# Tuning a nanobody against a Bythopirellula DUF1549 protein

The starting design is a nanobody (VHH) that sits across helices and a connecting loop of a DUF1549 domain-containing protein from Bythopirellula, using its three CDR loops and its framework.

Target sequence: MVALLCFCILPTNGQQSIGPDTQQGRQLSLKQQLTLGLKAVTPSDKEFIDLVVLRVEQGKLPRSLVDSTFLWARQRADAKSYSRSLRPMVYFKPGLIARTKKLHIEL

Starting design: QVQLQESGGGLVQAGGSLRLSCAASGSNASLEVMGWYRQAPGKQRELVAVIYETYPSYADSVKGRFTISRDNAKNTVYLQMDSLRPEDTAVYYCNADPADQPFKEYWGQGTQVTVSS

Co-folded model of the target and the binder:
Amino acid sequence: MVALLCFCILPTNGQQSIGPDTQQGRQLSLKQQLTLGLKAVTPSDKEFIDLVVLRVEQGKLPRSLVDSTFLWARQRADAKSYSRSLRPMVYFKPGLIARTKKLHIEL
Amino acid sequence: QVQLQESGGGLVQAGGSLRLSCAASGSNASLEVMGWYRQAPGKQRELVAVIYETYPSYADSVKGRFTISRDNAKNTVYLQMDSLRPEDTAVYYCNADPADQPFKEYWGQGTQVTVSS
Repeated sequence: MVALLCFCILPTNGQQSIGPDTQQGRQLSLKQQLTLGLKAVTPSDKEFIDLVVLRVEQGKLPRSLVDSTFLWARQRADAKSYSRSLRPMVYFKPGLIARTKKLHIEL
Repeated sequence: QVQLQESGGGLVQAGGSLRLSCAASGSNASLEVMGWYRQAPGKQRELVAVIYETYPSYADSVKGRFTISRDNAKNTVYLQMDSLRPEDTAVYYCNADPADQPFKEYWGQGTQVTVSS
């Protein structure tokens, strides 16, 4: 019975081992994720991504809406692999604009 | 089950204009994205423009010269092509993606656009 108290004290680092690897060492920032995953190469693309990141950081644009639109845009671009010049950014921008308009979210 | 029919292609001099149309018929499924691709001889098919509802996106090579628009009531997409150049010469294909099937797409048979110098 005393051994139960000793086991309760020993596991102190479960949070470090349970979560994903630490955010600092392995996760890309939202800006990096969007830039790389959408193949954003033009200044206009990068300006739109900067706006999206700002609106998420301000709490005005739900991260979940950005993520679902990002995944959808990549899925559409992957389905069109015969067009090697096609970048997922061409779907992401109009898709996010339309979806935020439907939800009355200002970009 | 959806059929796309293009019209409006032809021969035009450089600096001229053409308007392409593509009407969708068949299934009543919602077409989420419509657009235009082109293929020049010996080249890979490339994106020209897409439109999601009323929000367009363009390839860099046509931005400012081409305008995509859509009439959702008619299930019809348009491509207004202005300031045409010989390098715009290609077969232009209409494309549509349904809302409910993420890997499904429909193609038209293509319409030839030829820009003479």

All structures here are computed, and every verdict rests on a predicted interface, not a measured affinity. Numbering is sequential along each chain, not an antibody scheme. Target residues are marked as such, and all others belong to the nanobody.

At the start, CDR1 leans on target Trp72, and CDR2 covers the helix around target Pro94. Acidic CDR3 residues pair with target Arg76 and Lys80, while the framework meets the loop around target Tyr82. Each mutant is compared with the parent sequence, the best design up to that point.

## CDR2 and the neighboring loops

What does Y55R do to a tyrosine that rests on target Pro94, Ile97 and Ala98?

Prediction: The mutant is strongly disfavored by the calculation, and no reliable pose emerges. This patch is nonpolar, so it probably cannot compensate for burying a charged arginine.

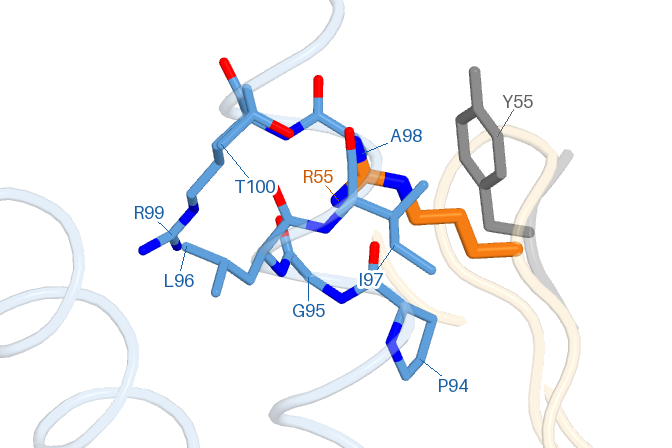
Y55R is overlaid on the parent's pose near target Pro94, Ile97 and Ala98, with the old side chain gray, the new one orange and target residues blue. Throughout, dashed lines are the polar contacts of just the one model drawn; the text goes by what most predictions agree on, which may be fewer bonds.

How does A99E fare in CDR3, where the alanine only grazes target Arg76?

Prediction: Computed binding goes up, and A99E joins the parent sequence. Glu99 finds no stable partner in this model, so contacts do not explain the gain. General attraction to the basic target surface may contribute.

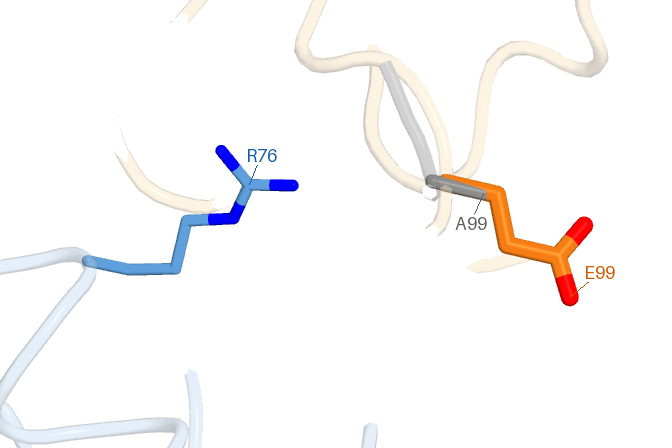
A99E is shown beside target Arg76.

What about Y52W/Y55L/K104W? Tyr52 lies against target Trp72, Pro94, Gly95 and Ala98, Tyr55 covers the adjoining nonpolar patch, and Lys104 brushes target Arg76.

Prediction: The combination is computed to be very unfavorable, with no dependable binding position. Tryptophan may be too bulky at position 52, though any of the mutations could be responsible.

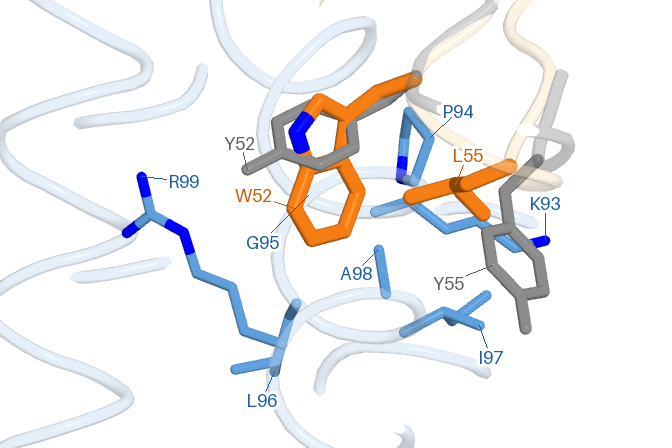
Y52W/Y55L is overlaid on the parent's pose along target Lys93 to Arg99.

What follows from V33L/Y52A, which enlarges a valine touching target Trp72 and Tyr91 and removes the ring lying against target Trp72, Pro94, Gly95 and Ala98?

Prediction: The pair is favored by the calculation and carried forward. Leu33 keeps the valine's partners, while Ala52 touches only target Pro94. Glu32 moves its salt bridge from target Arg76 to target Arg99, and the framework gains packing on target Tyr82, although backbone hydrogen bonds to target Ser83 and Arg76 disappear. Redistributing bulk may let the nanobody settle more comfortably, but neither mutation can be credited alone.

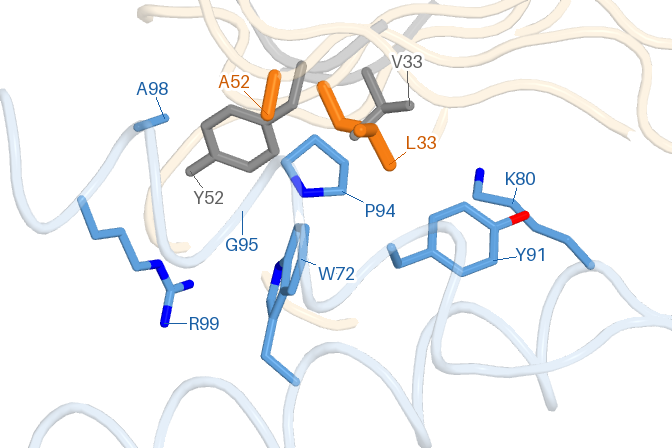
V33L/Y52A is shown with target Trp72, Tyr91, Pro94 and Arg99.

How does P56I/S57W/Y58H affect CDR2? Ser57 hydrogen-bonds to the backbone of target Val90 and nestles against target Val90 and Pro94, which its neighbors only skim.

Prediction: Computed binding goes down sharply, and the nanobody cannot be placed with confidence. One plausible cause is that tryptophan cannot reproduce the close polar contact of a small serine.

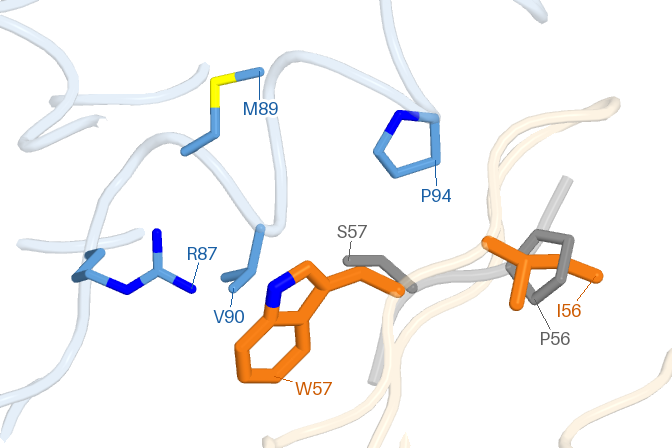
P56I/S57W is overlaid on the parent's pose near target Val90 and Pro94.

## Around target Lys80 and the rim of the site

What happens with E105S, which removes a glutamate salt-bridged to target Lys80?

Prediction: The mutation is expected to hurt badly. The pose shifts, leaving Ser105 in faint contact with target Lys102. In this parent sequence, the salt bridge seems to help hold the nanobody in position.

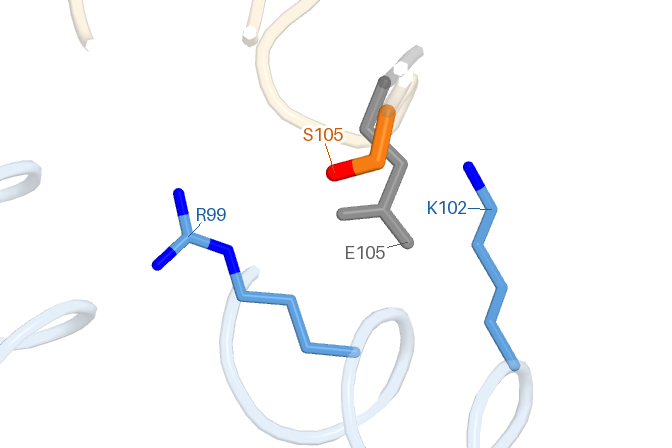
E105S is shown near target Arg99 and Lys102, with the parent overlaid on the new pose.

What is the effect of Y55I, where the tyrosine now touches target Pro94, Ile97, Ala98 and Lys101?

Prediction: The mutation is predicted to be harmless, but offers no clear gain and is not kept. Ile55 retains all these partners except target Lys101, and Ser57 loses its packing on target Val90. Set beside Y55R, this suggests that nonpolar character matters more here than an aromatic ring.

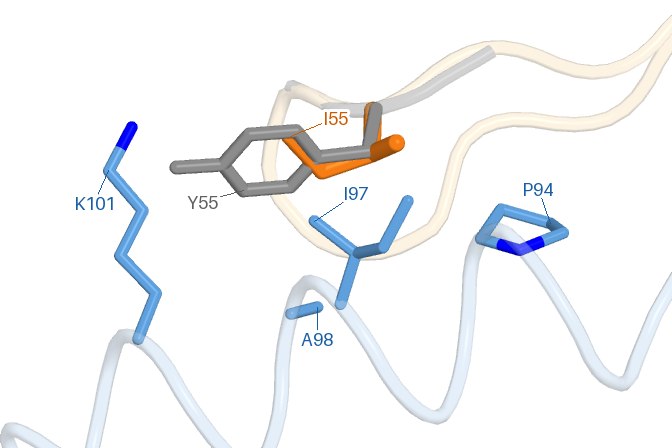
Y55I is shown with target Pro94, Ile97, Ala98 and Lys101.

And N95Y, at an asparagine that hydrogen-bonds to target Lys80?

Prediction: It is computed to be highly unfavorable and yields no trustworthy pose. Tyr37, Asp97 and Glu105 also gather around this lysine, so there is probably little room for another ring.

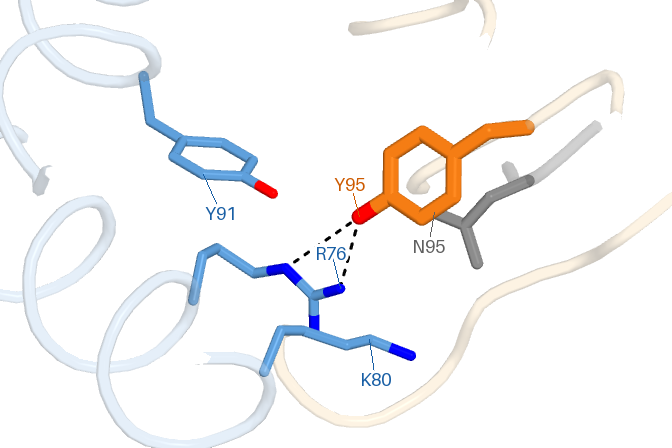
N95Y is shown with target Arg76, Lys80 and Tyr91.

What does N28S change at a CDR1 position with no lasting target contact?

Prediction: Computed binding stays about level, and the parent sequence is retained. Ser28 is equally unengaged, as expected for a position outside the interface.

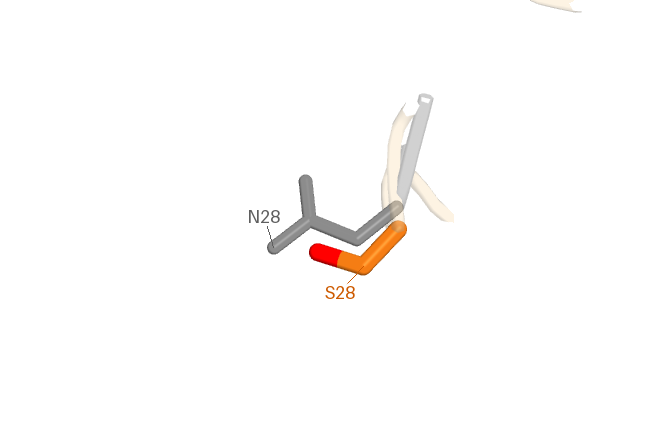
N28S is shown with no target residue near enough to draw.

## The helical face, from target Trp72 to Lys102

How does V50I/S57N/E99D fare? Val50 touches target Tyr91, Ser57 bonds to the backbone of target Val90, and Glu99, in the current parent sequence, forms a salt bridge with target Lys102.

Prediction: Although chemically conservative, the set is strongly disfavored by the calculation. Ile50 adds contact with target Val90 and Pro94, Asn57 keeps the hydrogen bond but stops packing on target Val90, and Asp99 has no stable partner. The shorter acid may not reach the lysine, or the larger CDR2 residues may fit poorly.

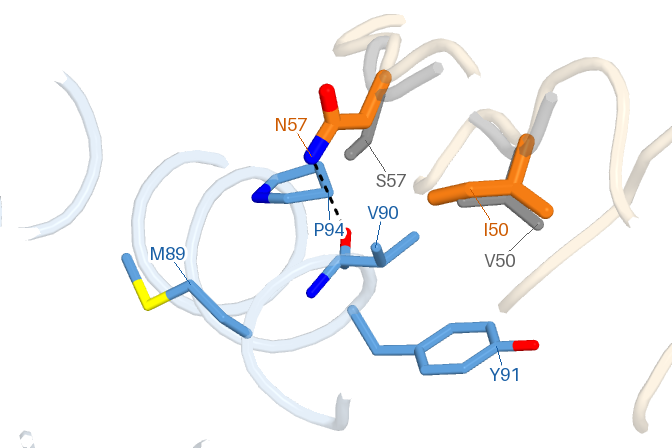
V50I/S57N is shown with target Val90, Tyr91 and Pro94.

What comes of E32F/A52G? Glu32 lies against and hydrogen-bonds to target Trp72 while pairing with target Arg99, and Ala52 touches target Pro94.

Prediction: The pair is predicted to be very harmful, leaving no credible pose. Phenylalanine cannot supply the glutamate's polar interactions, and glycine gives up a methyl contact and may loosen CDR2. Either could account for the loss.

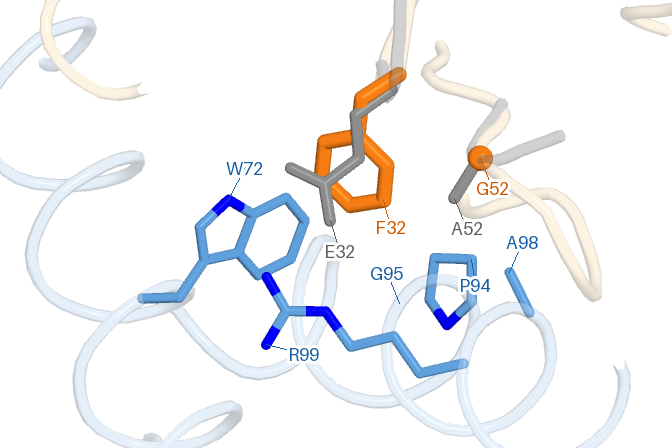
E32F/A52G is overlaid on the parent's pose near target Trp72, Pro94 and Arg99.

What about A29F/P102A/E105S? Ala29 has no regular target partner, the Pro102 backbone hydrogen-bonds to target Gln75 and Arg76, and Glu105 pairs with target Lys80.

Prediction: The combination is predicted to be helpful and becomes the parent sequence. Phe29 and Ala102 make no persistent contact, and Ser105 only brushes target Lys80. The gains appear elsewhere: Asn95 and Trp107 now press against that lysine, and Arg45 trades packing on target Tyr82 for a backbone hydrogen bond to target Ser81. Since E105S alone is strongly disfavored, its companions probably permit a different fit, perhaps by freeing CDR3 from a rigid proline.

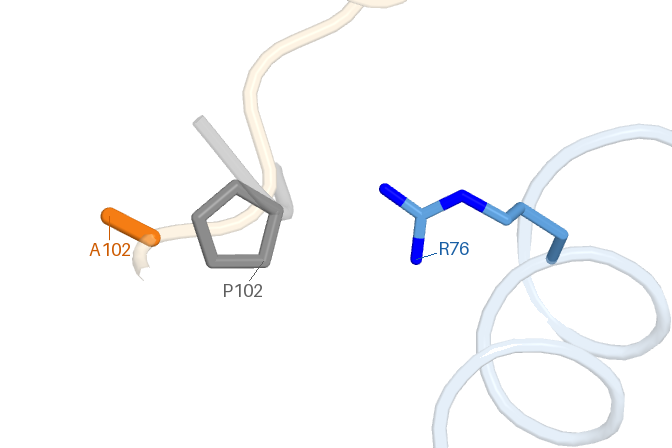
P102A is shown beside target Arg76.

How does the interface respond to E32R/A52L/F103H? Glu32 engages target Trp72 and Arg99, Ala52 meets target Pro94, and Phe103 rests on target Gln75.

Prediction: Computed binding goes down steeply. Arg32 lands near the like charge of target Lys102, whose salt bridge with Glu99 is lost. Leu52 adds contact with target Trp72, but His103 merely grazes target Arg76. Charge repulsion is a likely contributor, though it is not tested alone.

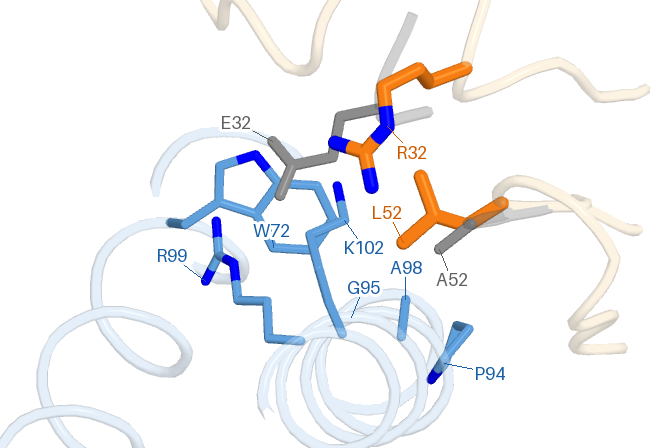
E32R/A52L is shown with target Trp72, Pro94, Arg99 and Lys102.

What does V50W/A52M/E53L do? Val50 and Ala52 touch target Tyr91 and Pro94 respectively, while Glu53 lies on target Ala98 and pairs with target Lys102.

Prediction: The mutant is heavily disfavored by the calculation, and its placement is uncertain. Added bulk at positions 50 and 52 may hold CDR2 off the helix, and leucine cannot replace the salt bridge.

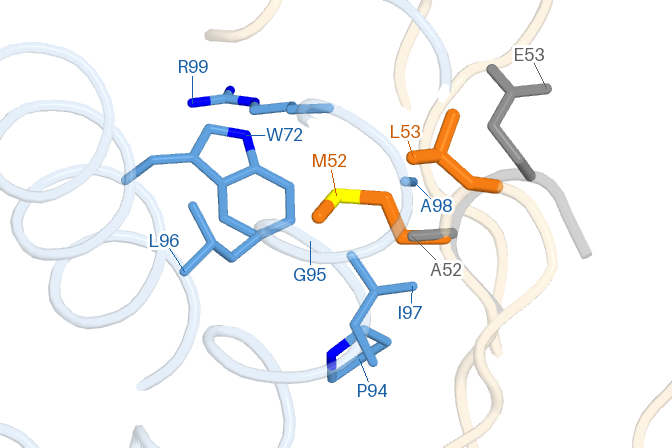
A52M/E53L is overlaid on the parent's pose near target Trp72, Pro94 and Ala98.

And E53W/S57Q, which replaces that same glutamate along with the serine bonded to the backbone of target Val90?

Prediction: These mutations are expected to hurt severely. The nanobody adopts a different pose, with Trp53 on target Trp72 and Pro94, and Gln57 hydrogen-bonded to the backbone of target Ser85 and Arg87. The new contacts apparently do not make up for the original arrangement.

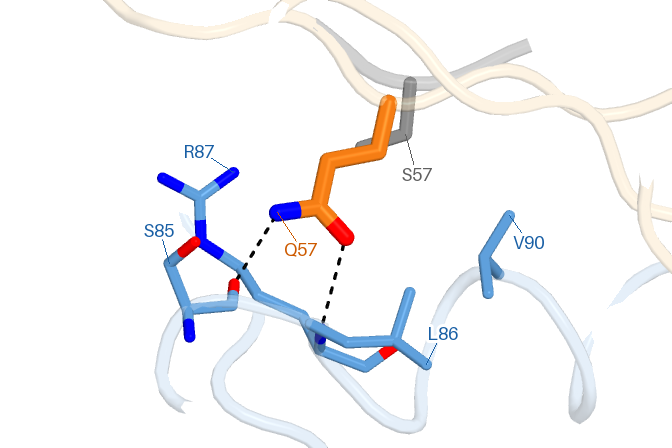
S57Q is shown near target Ser85, Leu86 and Arg87, with the parent overlaid on the new pose.

## Loop shape and the charged contacts

What is the effect of P56E, at a proline that only skims target Pro94?

Prediction: It is computed to be very unfavorable, with no well-defined pose. So slight a contact does not explain the result, but the proline may shape CDR2 and position Tyr55 and Ser57.

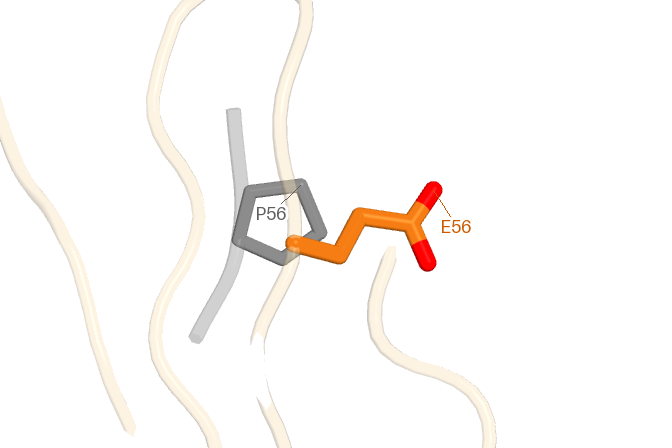
P56E is shown with no target residue within drawing range.

What happens when E32S shortens the residue that engages target Trp72 and Arg99?

Prediction: Computed binding goes down. Ser32 holds no steady contact, Arg45 loses its bond to target Ser81, and Asn95 and Trp107 stop packing on target Lys80. This single mutation suggests that the glutamate's reach and charge help seat even distant parts of the interface.

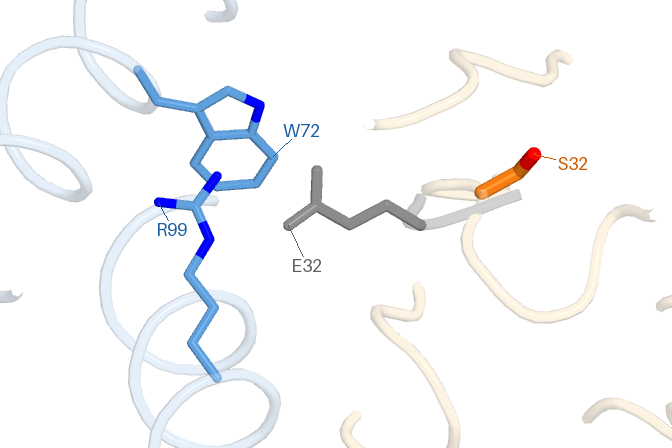
E32S is shown with target Trp72 and Arg99.

How does L33A/V50Y/E53V fare? Leu33 touches target Trp72, Arg76 and Tyr91, Val50 shares target Tyr91, and Glu53 meets target Ala98 and Lys102.

Prediction: The set is predicted to be severely harmful, and no convincing pose is found. A cavity at position 33, crowding at 50 and the missing charge at 53 are all possible causes.

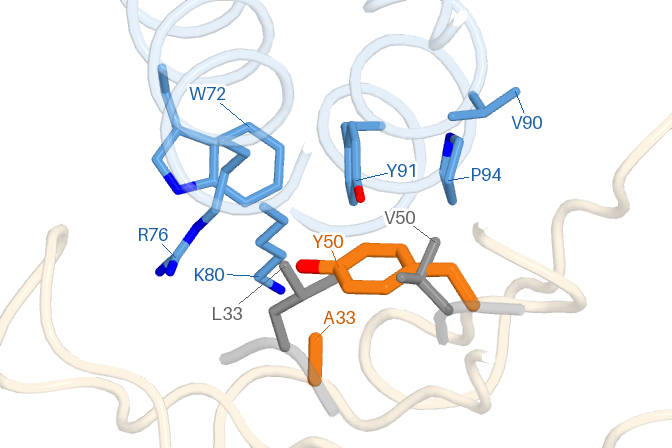
L33A/V50Y is shown with target Trp72, Arg76, Val90 and Tyr91.

What about F103Y/S105E, which adds a hydroxyl to the ring on target Gln75 and restores glutamate where serine brushes target Lys80?

Prediction: The pair is strongly disfavored by the calculation. Tyr103 stays on target Gln75, and Glu105 forms salt bridges with target Arg76 and Lys80. However, Arg45 loses its bond to target Ser81, and Asn95 its packing on target Lys80. The added charge pairs may come at the expense of the surrounding fit, though the tyrosine could also be responsible.

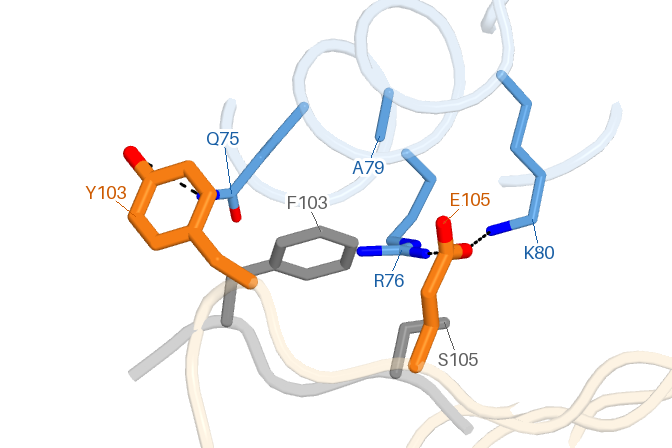
F103Y/S105E is shown with target Gln75, Arg76, Ala79 and Lys80.

## The interface as a whole

The best design carries A29F/V33L/Y52A/A99E/P102A/E105S and is strongly favored by the calculation over the start, with a confidently predicted interface.

Final design: QVQLQESGGGLVQAGGSLRLSCAASGSNFSLELMGWYRQAPGKQRELVAVIAETYPSYADSVKGRFTISRDNAKNTVYLQMDSLRPEDTAVYYCNADPEDQAFKSYWGQGTQVTVSS

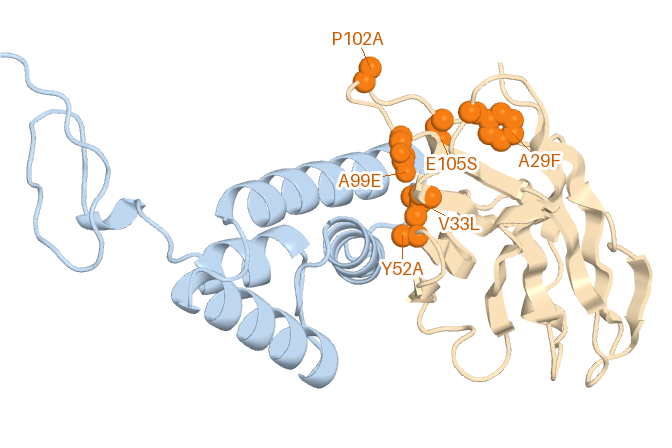
The final complex is shown with the target pale blue, the nanobody pale orange and side chains that differ from the start as orange spheres.

The predictions favor acidic side chains facing this target's basic residues: Glu32 at target Arg99 and beside target Trp72, Glu53 and Glu99 at target Lys102, and Asp97 at target Arg76 and Lys80. Single mutations support the glutamates at 32 and 99. An acid at 105 depends on context, so an extra salt bridge is no guarantee of better computed binding.

Over target Trp72, Tyr91 and Pro94, they favor nonpolar residues of modest size, namely Leu33, Val50 and Ala52, with tyrosine or isoleucine at 55. They also favor keeping Pro56, along with compact polar residues where hydrogen bonds form: Ser57 at the backbone of target Val90 and Asn95 at target Lys80.

The changes to avoid, by these predictions, are arginine at 55, glutamate at 56, tyrosine at 95 and loss of the acid at 32. Added bulk at 50, 52 or 57 and a nonpolar residue at 53 also look unfavorable, although that evidence comes only from combined mutations.